The binder in this post covers a helical face of its target, a CHAD domain-containing protein from Streptomyces. CHAD domains are helical and are known for binding polyphosphate. The covered face mixes two kinds of surface: a greasy middle of leucines, alanines and aromatic rings, and patches of arginine toward its edges. A good partner has to satisfy both.

Every structure and every binding outcome described here came from a prediction model, and none was measured in a laboratory.

Target sequence: MRASQRDADTLTAFEPLRYGARHLLATAETKLAQLPQNTVQSRWVYQLGVLRDALDRLDELHERWLATQDALPTTARPGTADFDDPLAEHHAESWSYLDDWATHGKTLREINSAARKARSPLAPIPLPAPLRRTAARK

Starting binder sequence: MEFLEDMDFEELFLKALPLYIDYMKWLPKQRYSDDEESEEILEEMEEEFEYLLKYLVRKLKREIERE

This is the structural model for those sequences.
Amino acid sequence: MRASQRDADTLTAFEPLRYGARHLLATAETKLAQLPQNTVQSRWVYQLGVLRDALDRLDELHERWLATQDALPTTARPGTADFDDPLAEHHAESWSYLDDWATHGKTLREINSAARKARSPLAPIPLPAPLRRTAARK
Amino acid sequence: MEFLEDMDFEELFLKALPLYIDYMKWLPKQRYSDDEESEEILEEMEEEFEYLLKYLVRKLKREIERE
Repeated sequence: MRASQRDADTLTAFEPLRYGARHLLATAETKLAQLPQNTVQSRWVYQLGVLRDALDRLDELHERWLATQDALPTTARPGTADFDDPLAEHHAESWSYLDDWATHGKTLREINSAARKARSPLAPIPLPAPLRRTAARK
Repeated sequence: MEFLEDMDFEELFLKALPLYIDYMKWLPKQRYSDDEESEEILEEMEEEFEYLLKYLVRKLKREIERE
């Protein structure tokens, strides 16, 4: 029975993380679009795409859970199978998208660091790379 | 314990996310096994996450208001 309450509490605790993730992603996309082309790593465009797609899927799963929860009978509460089984499925569907963020989330720091260096004209200039990639599109 | 007040929102978020993911991965184990070790691990993770979340929410409000 305690695990059922933790499952429900976990969903509530994730709301600030979802909102924060959306904010961080939007900020990083804006900064990437403003960076000089020679400071951009080509993988950053791909990685932000992965983060955006994962977050969009998490939002869709959240809306599905809200609809599922609203359709449950009033007897379906934490600790009953009618509540716990759909919630467990929701968590299981969410894990791969959360793992995408854990895998690629450091890209947000990398872009932020590049943006800070571009604003600091006295900062050391990175060594020129022998290969340059096509600039990432906004 | 680190000085969370000095971390910016992005740093706090990236610190909190792995804890949240680990916490979610442990939930099914307690549900299916209901053992004391799983409960203790979840309680420790939950306490650390709640602590980080307080700072994360406060810093998020500052980020939105400045932007």

The starting binder was a 67-residue minibinder that used two helices. On the first, Phe9, Phe13, Leu17 and Tyr20 met the target's greasy residues, among them Leu17, Leu24, Leu98 and Trp101, while Glu10 reached the target's Arg109 and Asn112. On the second, Glu39 and Glu46 paired with the target's Arg6, and Phe49, Leu56 and Leu60 lay against Ala13, Leu17 and Tyr19. At each step, mutations were made to the best design so far, called the reference.

## Step 1: F9L and Y20N

Scored F9L with Y20N. Verdict: a predicted loss, so the reference stayed. Both positions are on the binder's first helix. Phe9 had touched the target's Gly20, His23 and Leu24. Tyr20 had lain against Thr10, Phe14, Leu17 and Leu98, with a hydrogen bond to the backbone of Thr10. The model could place neither new side chain with confidence. Asparagine is smaller and more polar than tyrosine, which may have cost greasy contact, but the pair cannot be split.

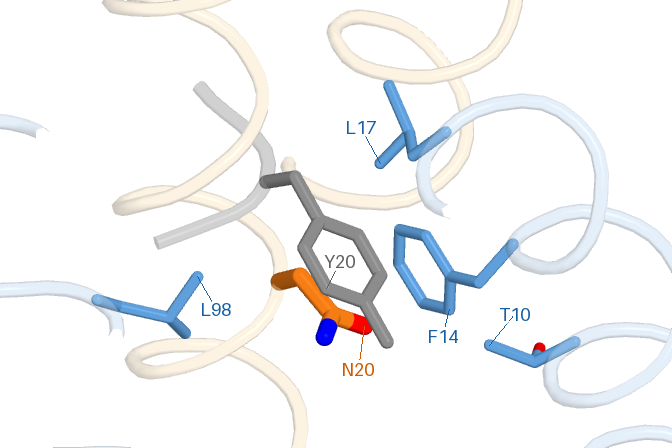
Y20N near the target's Thr10, Phe14, Leu17 and Leu98, with the old side chain in gray, the new one in orange and the target in blue. Only one of the repeated predictions is pictured each time, with dashes for its possible hydrogen bonds; some don't hold up in repeat predictions, and the text doesn't count them.

## Step 2: E10N and E63Q

The E10N and E63Q mutations together reduced predicted affinity for the target, and the reference was kept. Glu10, on the first helix, had touched the target's Leu24, Leu108, Arg109 and Asn112, with hydrogen bonds to Asn112 and to the backbone of Arg109. Glu63, near the end of the second helix, had rested on His23. Neither replacement had a reliable modelled position. Both mutations removed a negative charge, and at position 10 that charge had faced an arginine, a likely part of the loss.

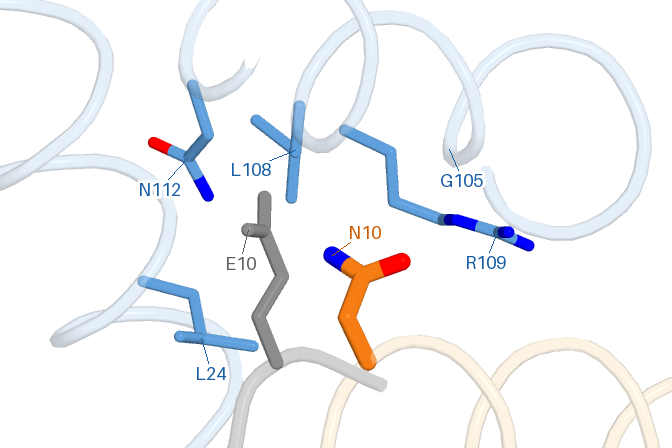
E10N beside the target's Leu24, Gly105, Leu108, Arg109 and Asn112.

## Step 3: F9E and I21Y

When F9E and I21Y went into the binder, predicted affinity for the target fell, and the reference did not change. Phe9 had sat against the target's Gly20, His23 and Leu24, and Ile21, further along the same helix, against Leu98. The variant's side chains could not be placed dependably. A charged glutamate is a poor stand-in for a phenylalanine beside a leucine, which may explain part of the drop. The share owed to I21Y is unknown.

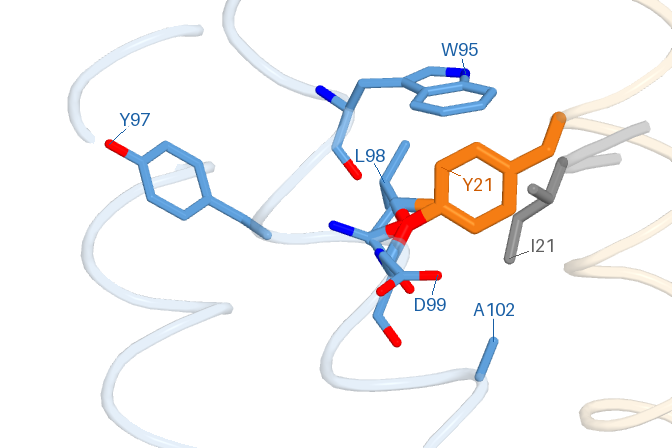
I21Y near the target's Trp95, Tyr97, Leu98, Asp99 and Ala102.

## Step 4: Q30V and R31K

Our calculations indicated that Q30V with R31K was neutral toward complex formation with the target, so the reference stood. These neighbors sit at the end of the first helix. Val30 kept the contact with the target's Ala3 that Gln30 had made. Lys31 kept Arg31's salt bridge to Asp7, swapping a contact with Asp84 for one with Ser4. The positive charge survived, which probably accounts for the small effect.

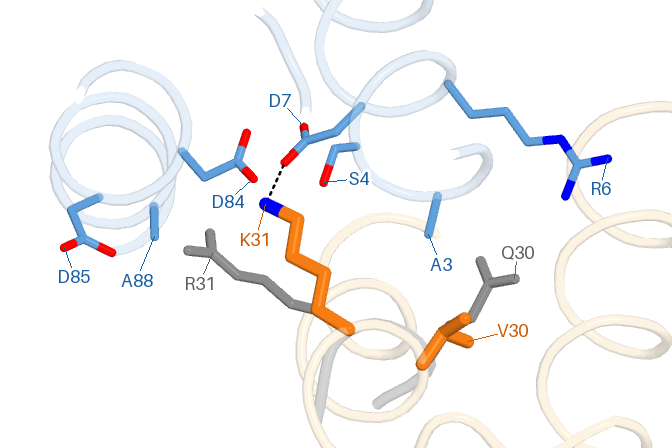
Q30V and R31K beside the target's Ala3, Ser4, Arg6, Asp7, Asp84, Asp85 and Ala88.

## Step 5: K25S and E43M

Scored K25S with E43M. Verdict: neutral by prediction, and the reference was retained. Lys25, on the first helix, had formed a salt bridge with the target's Asp99, and Ser25 made no lasting contact. On the second helix, residue 43 only grazed Arg6, both as glutamate and as methionine. Nearby, the binder's Glu39 also lost its salt bridge to Arg2. The contacts alone do not explain why these losses cost so little.

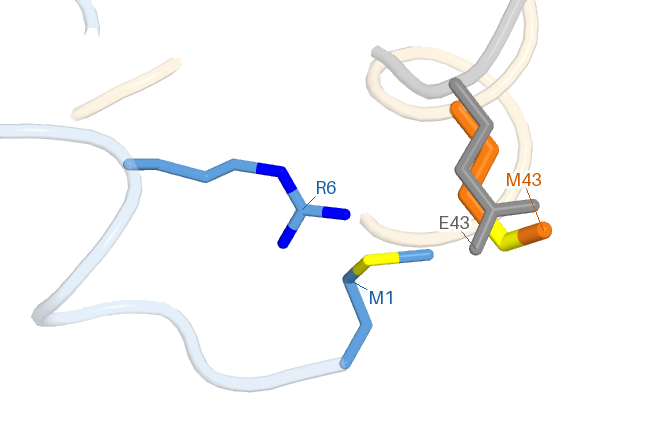
E43M near the target's Met1 and Arg6.

## Step 6: Y20K and K25N

The Y20K and K25N mutations together reduced predicted affinity for the target, leaving the reference in place. Tyr20 had touched Thr10, Phe14, Leu17 and Leu98 of the target and hydrogen-bonded to the backbone of Thr10, while Lys25 had paired with Asp99. Neither new side chain was placed with confidence. Another pair that removed Lys25 had been neutral, so suspicion leans toward Y20K, which put a charge where an aromatic ring had met greasy residues. That remains an inference.

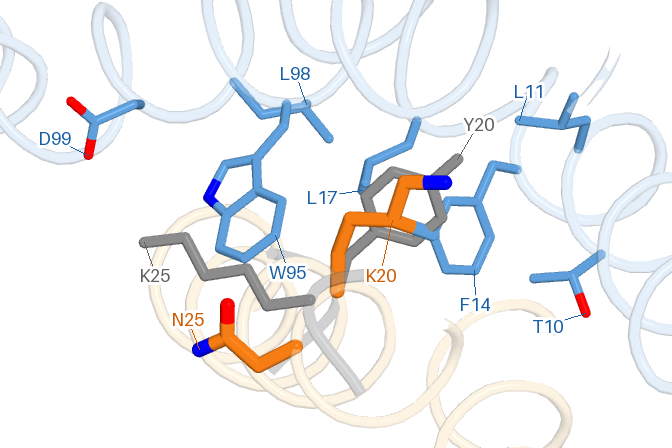
Y20K and K25N near the target's Thr10, Leu11, Phe14, Leu17, Trp95, Leu98 and Asp99.

## Step 7: M24R and L56Y

When M24R and L56Y went into the binder, predicted affinity for the target rose by a large margin, and this pair became the new reference. On the first helix, Met24 had touched Thr10, His91 and Trp95. Arg24 stayed against His91 and Trp95 and added hydrogen bonds to His91, one of them to its backbone. On the second helix, Leu56 had touched only the target's Leu17. Tyr56 kept that contact, reached Pro16 and hydrogen-bonded to its backbone. Both new side chains can combine greasy contact with hydrogen bonding, a plausible source of the gain, though their shares are unknown.

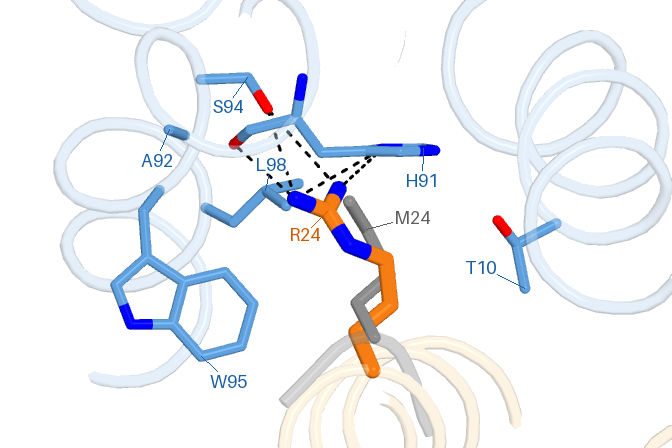
M24R near the target's Thr10, His91, Ala92, Ser94, Trp95 and Leu98.

## Step 8: F13Y and E46R

Our calculations indicated that F13Y with E46R strongly disfavored complex formation with the target, and the reference was unchanged. Tyr13, on the first helix, kept all of Phe13's contacts: the target's Leu17, Ala21, Leu24 and Trp101. On the second helix, Glu46 had formed a salt bridge with Arg6, and Arg46 made no stable contact. Swapping an attractive charge for a repulsive one near Arg6 may have hurt, as may tyrosine's added polarity among greasy residues.

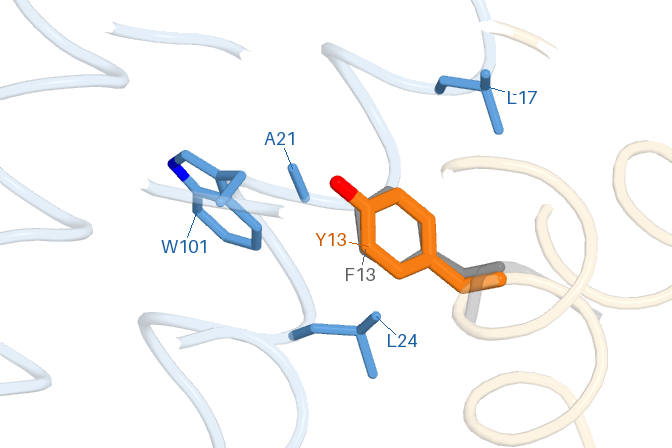
F13Y among the target's Leu17, Ala21, Leu24 and Trp101.

## Step 9: R31Q and E43P

Scored R31Q with E43P. Verdict: neutral by prediction, with no change of reference. Arg31 had a salt bridge to the target's Asp7, and Glu43 had one to Arg2. Gln31 found no lasting partner, and Pro43 made only slight contact with Arg6. The binder's Glu39 lost its bridge to Arg2 as well. Three salt bridges vanished without a visible penalty, which suggests that they added little to the prediction.

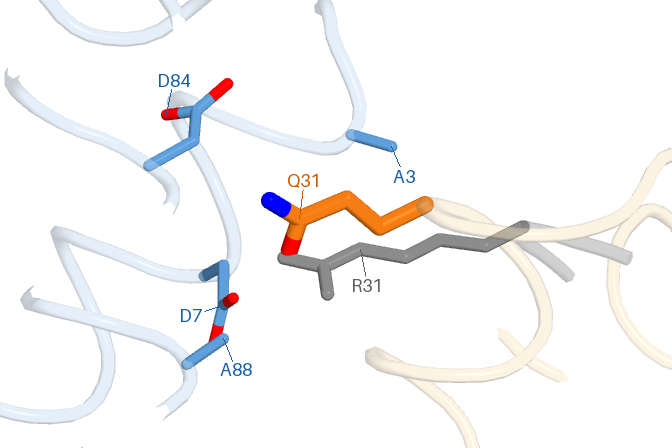
R31Q near the target's Ala3, Asp7, Asp84 and Ala88.

## Step 10: R31K and L42E

The R31K and L42E mutations together were neutral with respect to predicted affinity for the target, so the reference carried on. Lys31 kept the bridge to the target's Asp7 and added one to Asp84. Glu42, on the second helix, replaced a leucine that had made only faint contact with Arg6; it formed a salt bridge there and touched Ala3. The model drew more charge pairs but predicted no better binding, and the contacts do not say why.

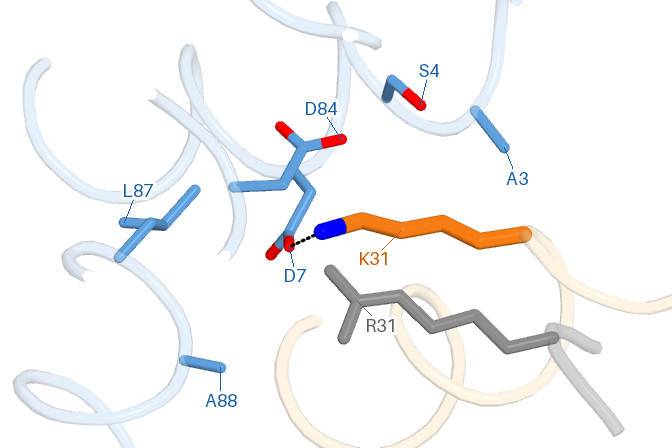
R31K near the target's Ala3, Ser4, Asp7, Asp84, Leu87 and Ala88.

## Step 11: L17T and E43Q

When L17T and E43Q went into the binder, predicted affinity for the target fell sharply, and the reference stayed. The binder's Leu17, on the first helix, had sat against the target's Trp101. Thr17 made only marginal contact with Trp101 and with the target's own Leu17. Gln43 lost the salt bridge to Arg2, but other pairs that removed it had been neutral. The smaller, more polar threonine is therefore the likelier cause.

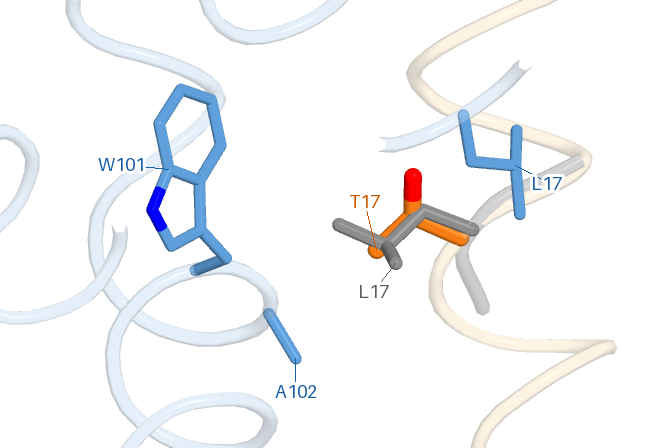
L17T near the target's Leu17, Trp101 and Ala102.

## Step 12: L17Q and Y23W

Our calculations indicated that L17Q with Y23W strongly disfavored complex formation with the target, and the reference held its place. The binder's Leu17 had rested on Trp101, and Tyr23, also on the first helix, on Thr10. Neither replacement could be positioned reliably. Glutamine is polar where leucine had met an aromatic ring, which may have weakened that contact. Y23W was not tested separately.

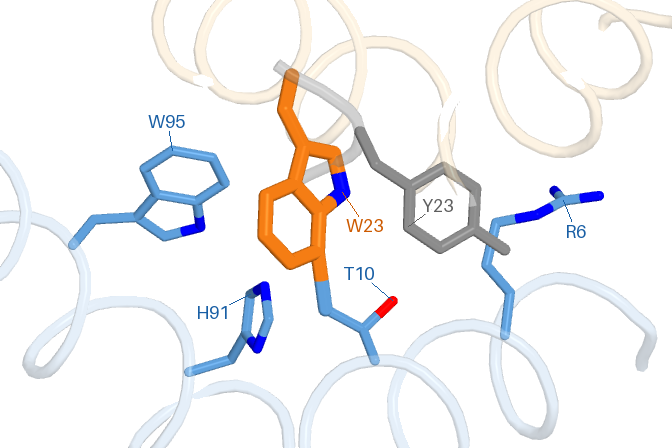
Y23W near the target's Arg6, Thr10, His91 and Trp95.

## Step 13: E43K and F49M

Scored E43K with F49M. Verdict: neutral by prediction, and the reference remained. Lys43 gave up the salt bridge to the target's Arg2 and only brushed Arg6. Phe49, on the second helix, had touched Ala13 and Leu17, whereas Met49 held no steady contact. Elsewhere, the binder's Ile21 gained contact with Trp95 and its Leu42 with Arg6, which may have offset the losses.

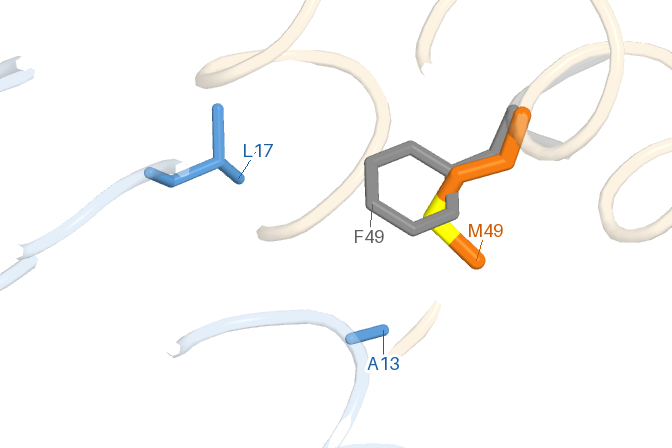
F49M near the target's Ala13 and Leu17.

## Step 14: F13Y and R24N

The F13Y and R24N mutations together greatly reduced predicted affinity for the target, and the reference was not replaced. Phe13 had filled its place among the target's Leu17, Ala21, Leu24 and Trp101. Arg24 had touched His91 and Trp95, with hydrogen bonds to His91. Neither new side chain had a trustworthy position. Asparagine is shorter than arginine and uncharged, so it may have been unable to replace those contacts.

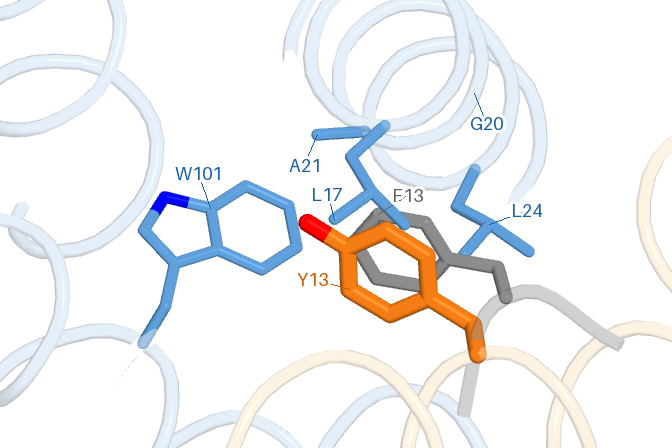
F13Y among the target's Leu17, Gly20, Ala21, Leu24 and Trp101.

## Step 15: F9W and F13Y

When F9W and F13Y went into the binder, predicted affinity for the target fell steeply, and the reference was kept. Phe9 had met Gly20, His23 and Leu24, and Phe13 had met Leu17, Ala21, Leu24 and Trp101. The model lost a dependable placement for both. Tryptophan is larger than phenylalanine and may not have fitted, but F13Y was present too, so the cause stays open.

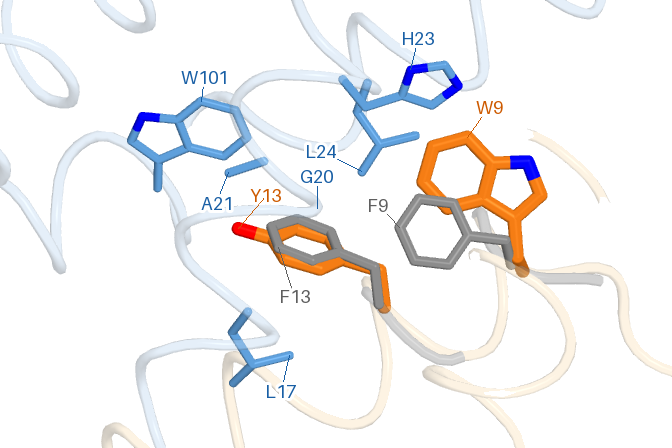
F9W and F13Y near the target's Leu17, Gly20, Ala21, His23, Leu24 and Trp101.

## Step 16: E10A and L27W

Our calculations indicated that E10A with L27W strongly disfavored complex formation with the target, so the reference stood. Glu10 had touched Leu24, Arg109 and Asn112, with hydrogen bonds to Asn112 and the backbone of Arg109. Ala10 kept only a trace of contact with Leu24. Trp27, later on the same helix, touched Ala3, Ser4 and Asp7 and hydrogen-bonded to Asp7. Losing the negative charge opposite Arg109 probably outweighed those additions.

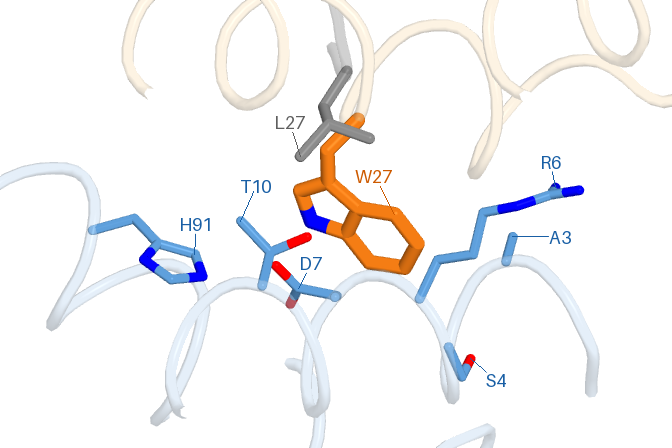
L27W near the target's Ala3, Ser4, Arg6, Asp7, Thr10 and His91.

## Step 17: E10D and L27I

Scored E10D with L27I. Verdict: a predicted gain, and the pair became the new reference. Asp10 gave up Glu10's contact with the target's Leu24 but formed a salt bridge with Arg109 and kept the hydrogen bond to Asn112. The binder's Glu11 also gained a salt bridge to Arg109. Ile27 kept Leu27's contacts with Arg6 and Asp7 and added Ala3. The stronger charge pairing at Arg109 may have helped, though L27I could share the credit.

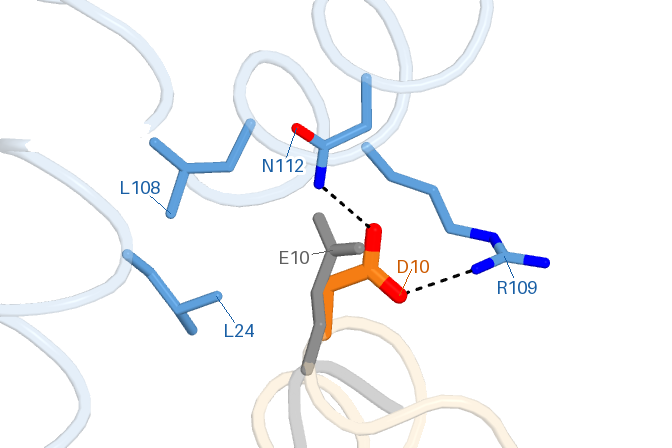
E10D near the target's Leu24, Leu108, Arg109 and Asn112.

## Step 18: E11W and L60Q

The E11W and L60Q mutations together greatly reduced predicted affinity for the target, and the reference stayed. Glu11, on the first helix, had formed a salt bridge with Arg109. Leu60, on the second, had lain against Pro16 and Tyr19. Neither replacement was placed with confidence. One mutation removed a charge facing an arginine and the other put a polar group among greasy neighbors; either could have contributed.

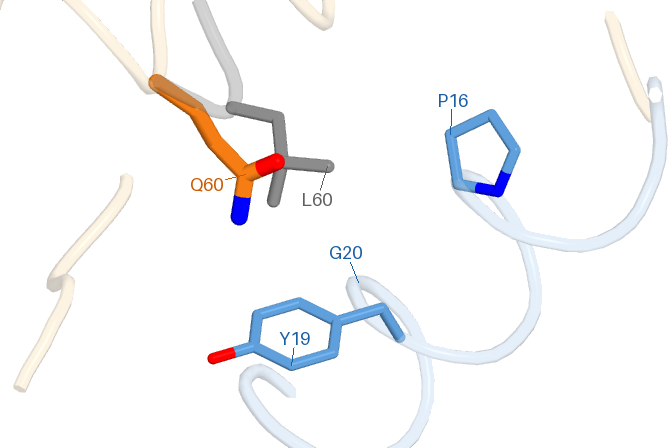
L60Q laid onto the earlier design's pose, near the target's Pro16, Tyr19 and Gly20.

## What this target wants from a binder

The best design overall carried E10D, M24R, L27I and L56Y, and was predicted to bind far better than the start.

Final binder sequence: MEFLEDMDFDELFLKALPLYIDYRKWIPKQRYSDDEESEEILEEMEEEFEYLLKYYVRKLKREIERE

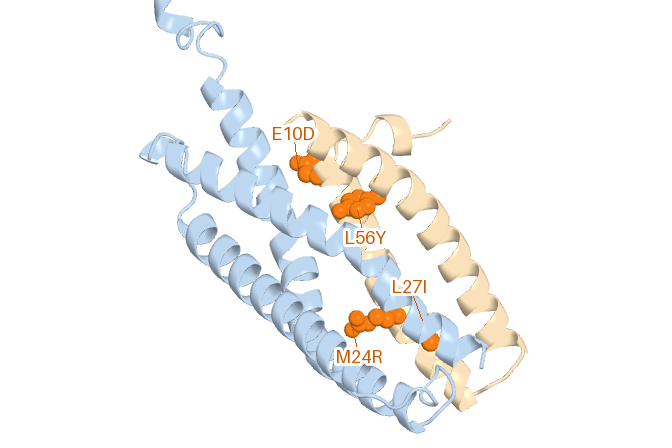
The whole final complex, with the target in pale blue, the binder in pale orange and the side chains that differ from the start as orange spheres.

The predictions favor a greasy, aromatic-rich first helix. Phe9 and Phe13 met the target's Leu24 and its neighbors, and every replacement tried at either position came in a losing pair. Leu17, against the target's Trp101, lost with both threonine and glutamine. Tyr20 lost with asparagine and lysine. Polar or charged substitutes look risky here, and even tyrosine at position 13 looks doubtful, though no change was tested alone.

Near the target's Arg109, the predictions favor an acid at position 10. Aspartate came with a gain, while asparagine and alanine came with losses. Glu11 probably helps too, on the evidence of a single losing pair. At position 24, arginine beside His91 and Trp95 looks better than methionine or asparagine, and at position 56, tyrosine beside Pro16 looks better than leucine. Position 27 accepted isoleucine in a winning pair, while tryptophan appeared only in a losing one.

The rim near the target's Arg2 and Asp7 seems forgiving. Changes at binder positions 30, 31 and 42 were neutral, as were most at 43, so extra salt bridges there look like a poor investment. Phe49 also tolerated methionine in its one test. A positive charge at position 46, close to Arg6, is best avoided, although its only trial also carried F13Y.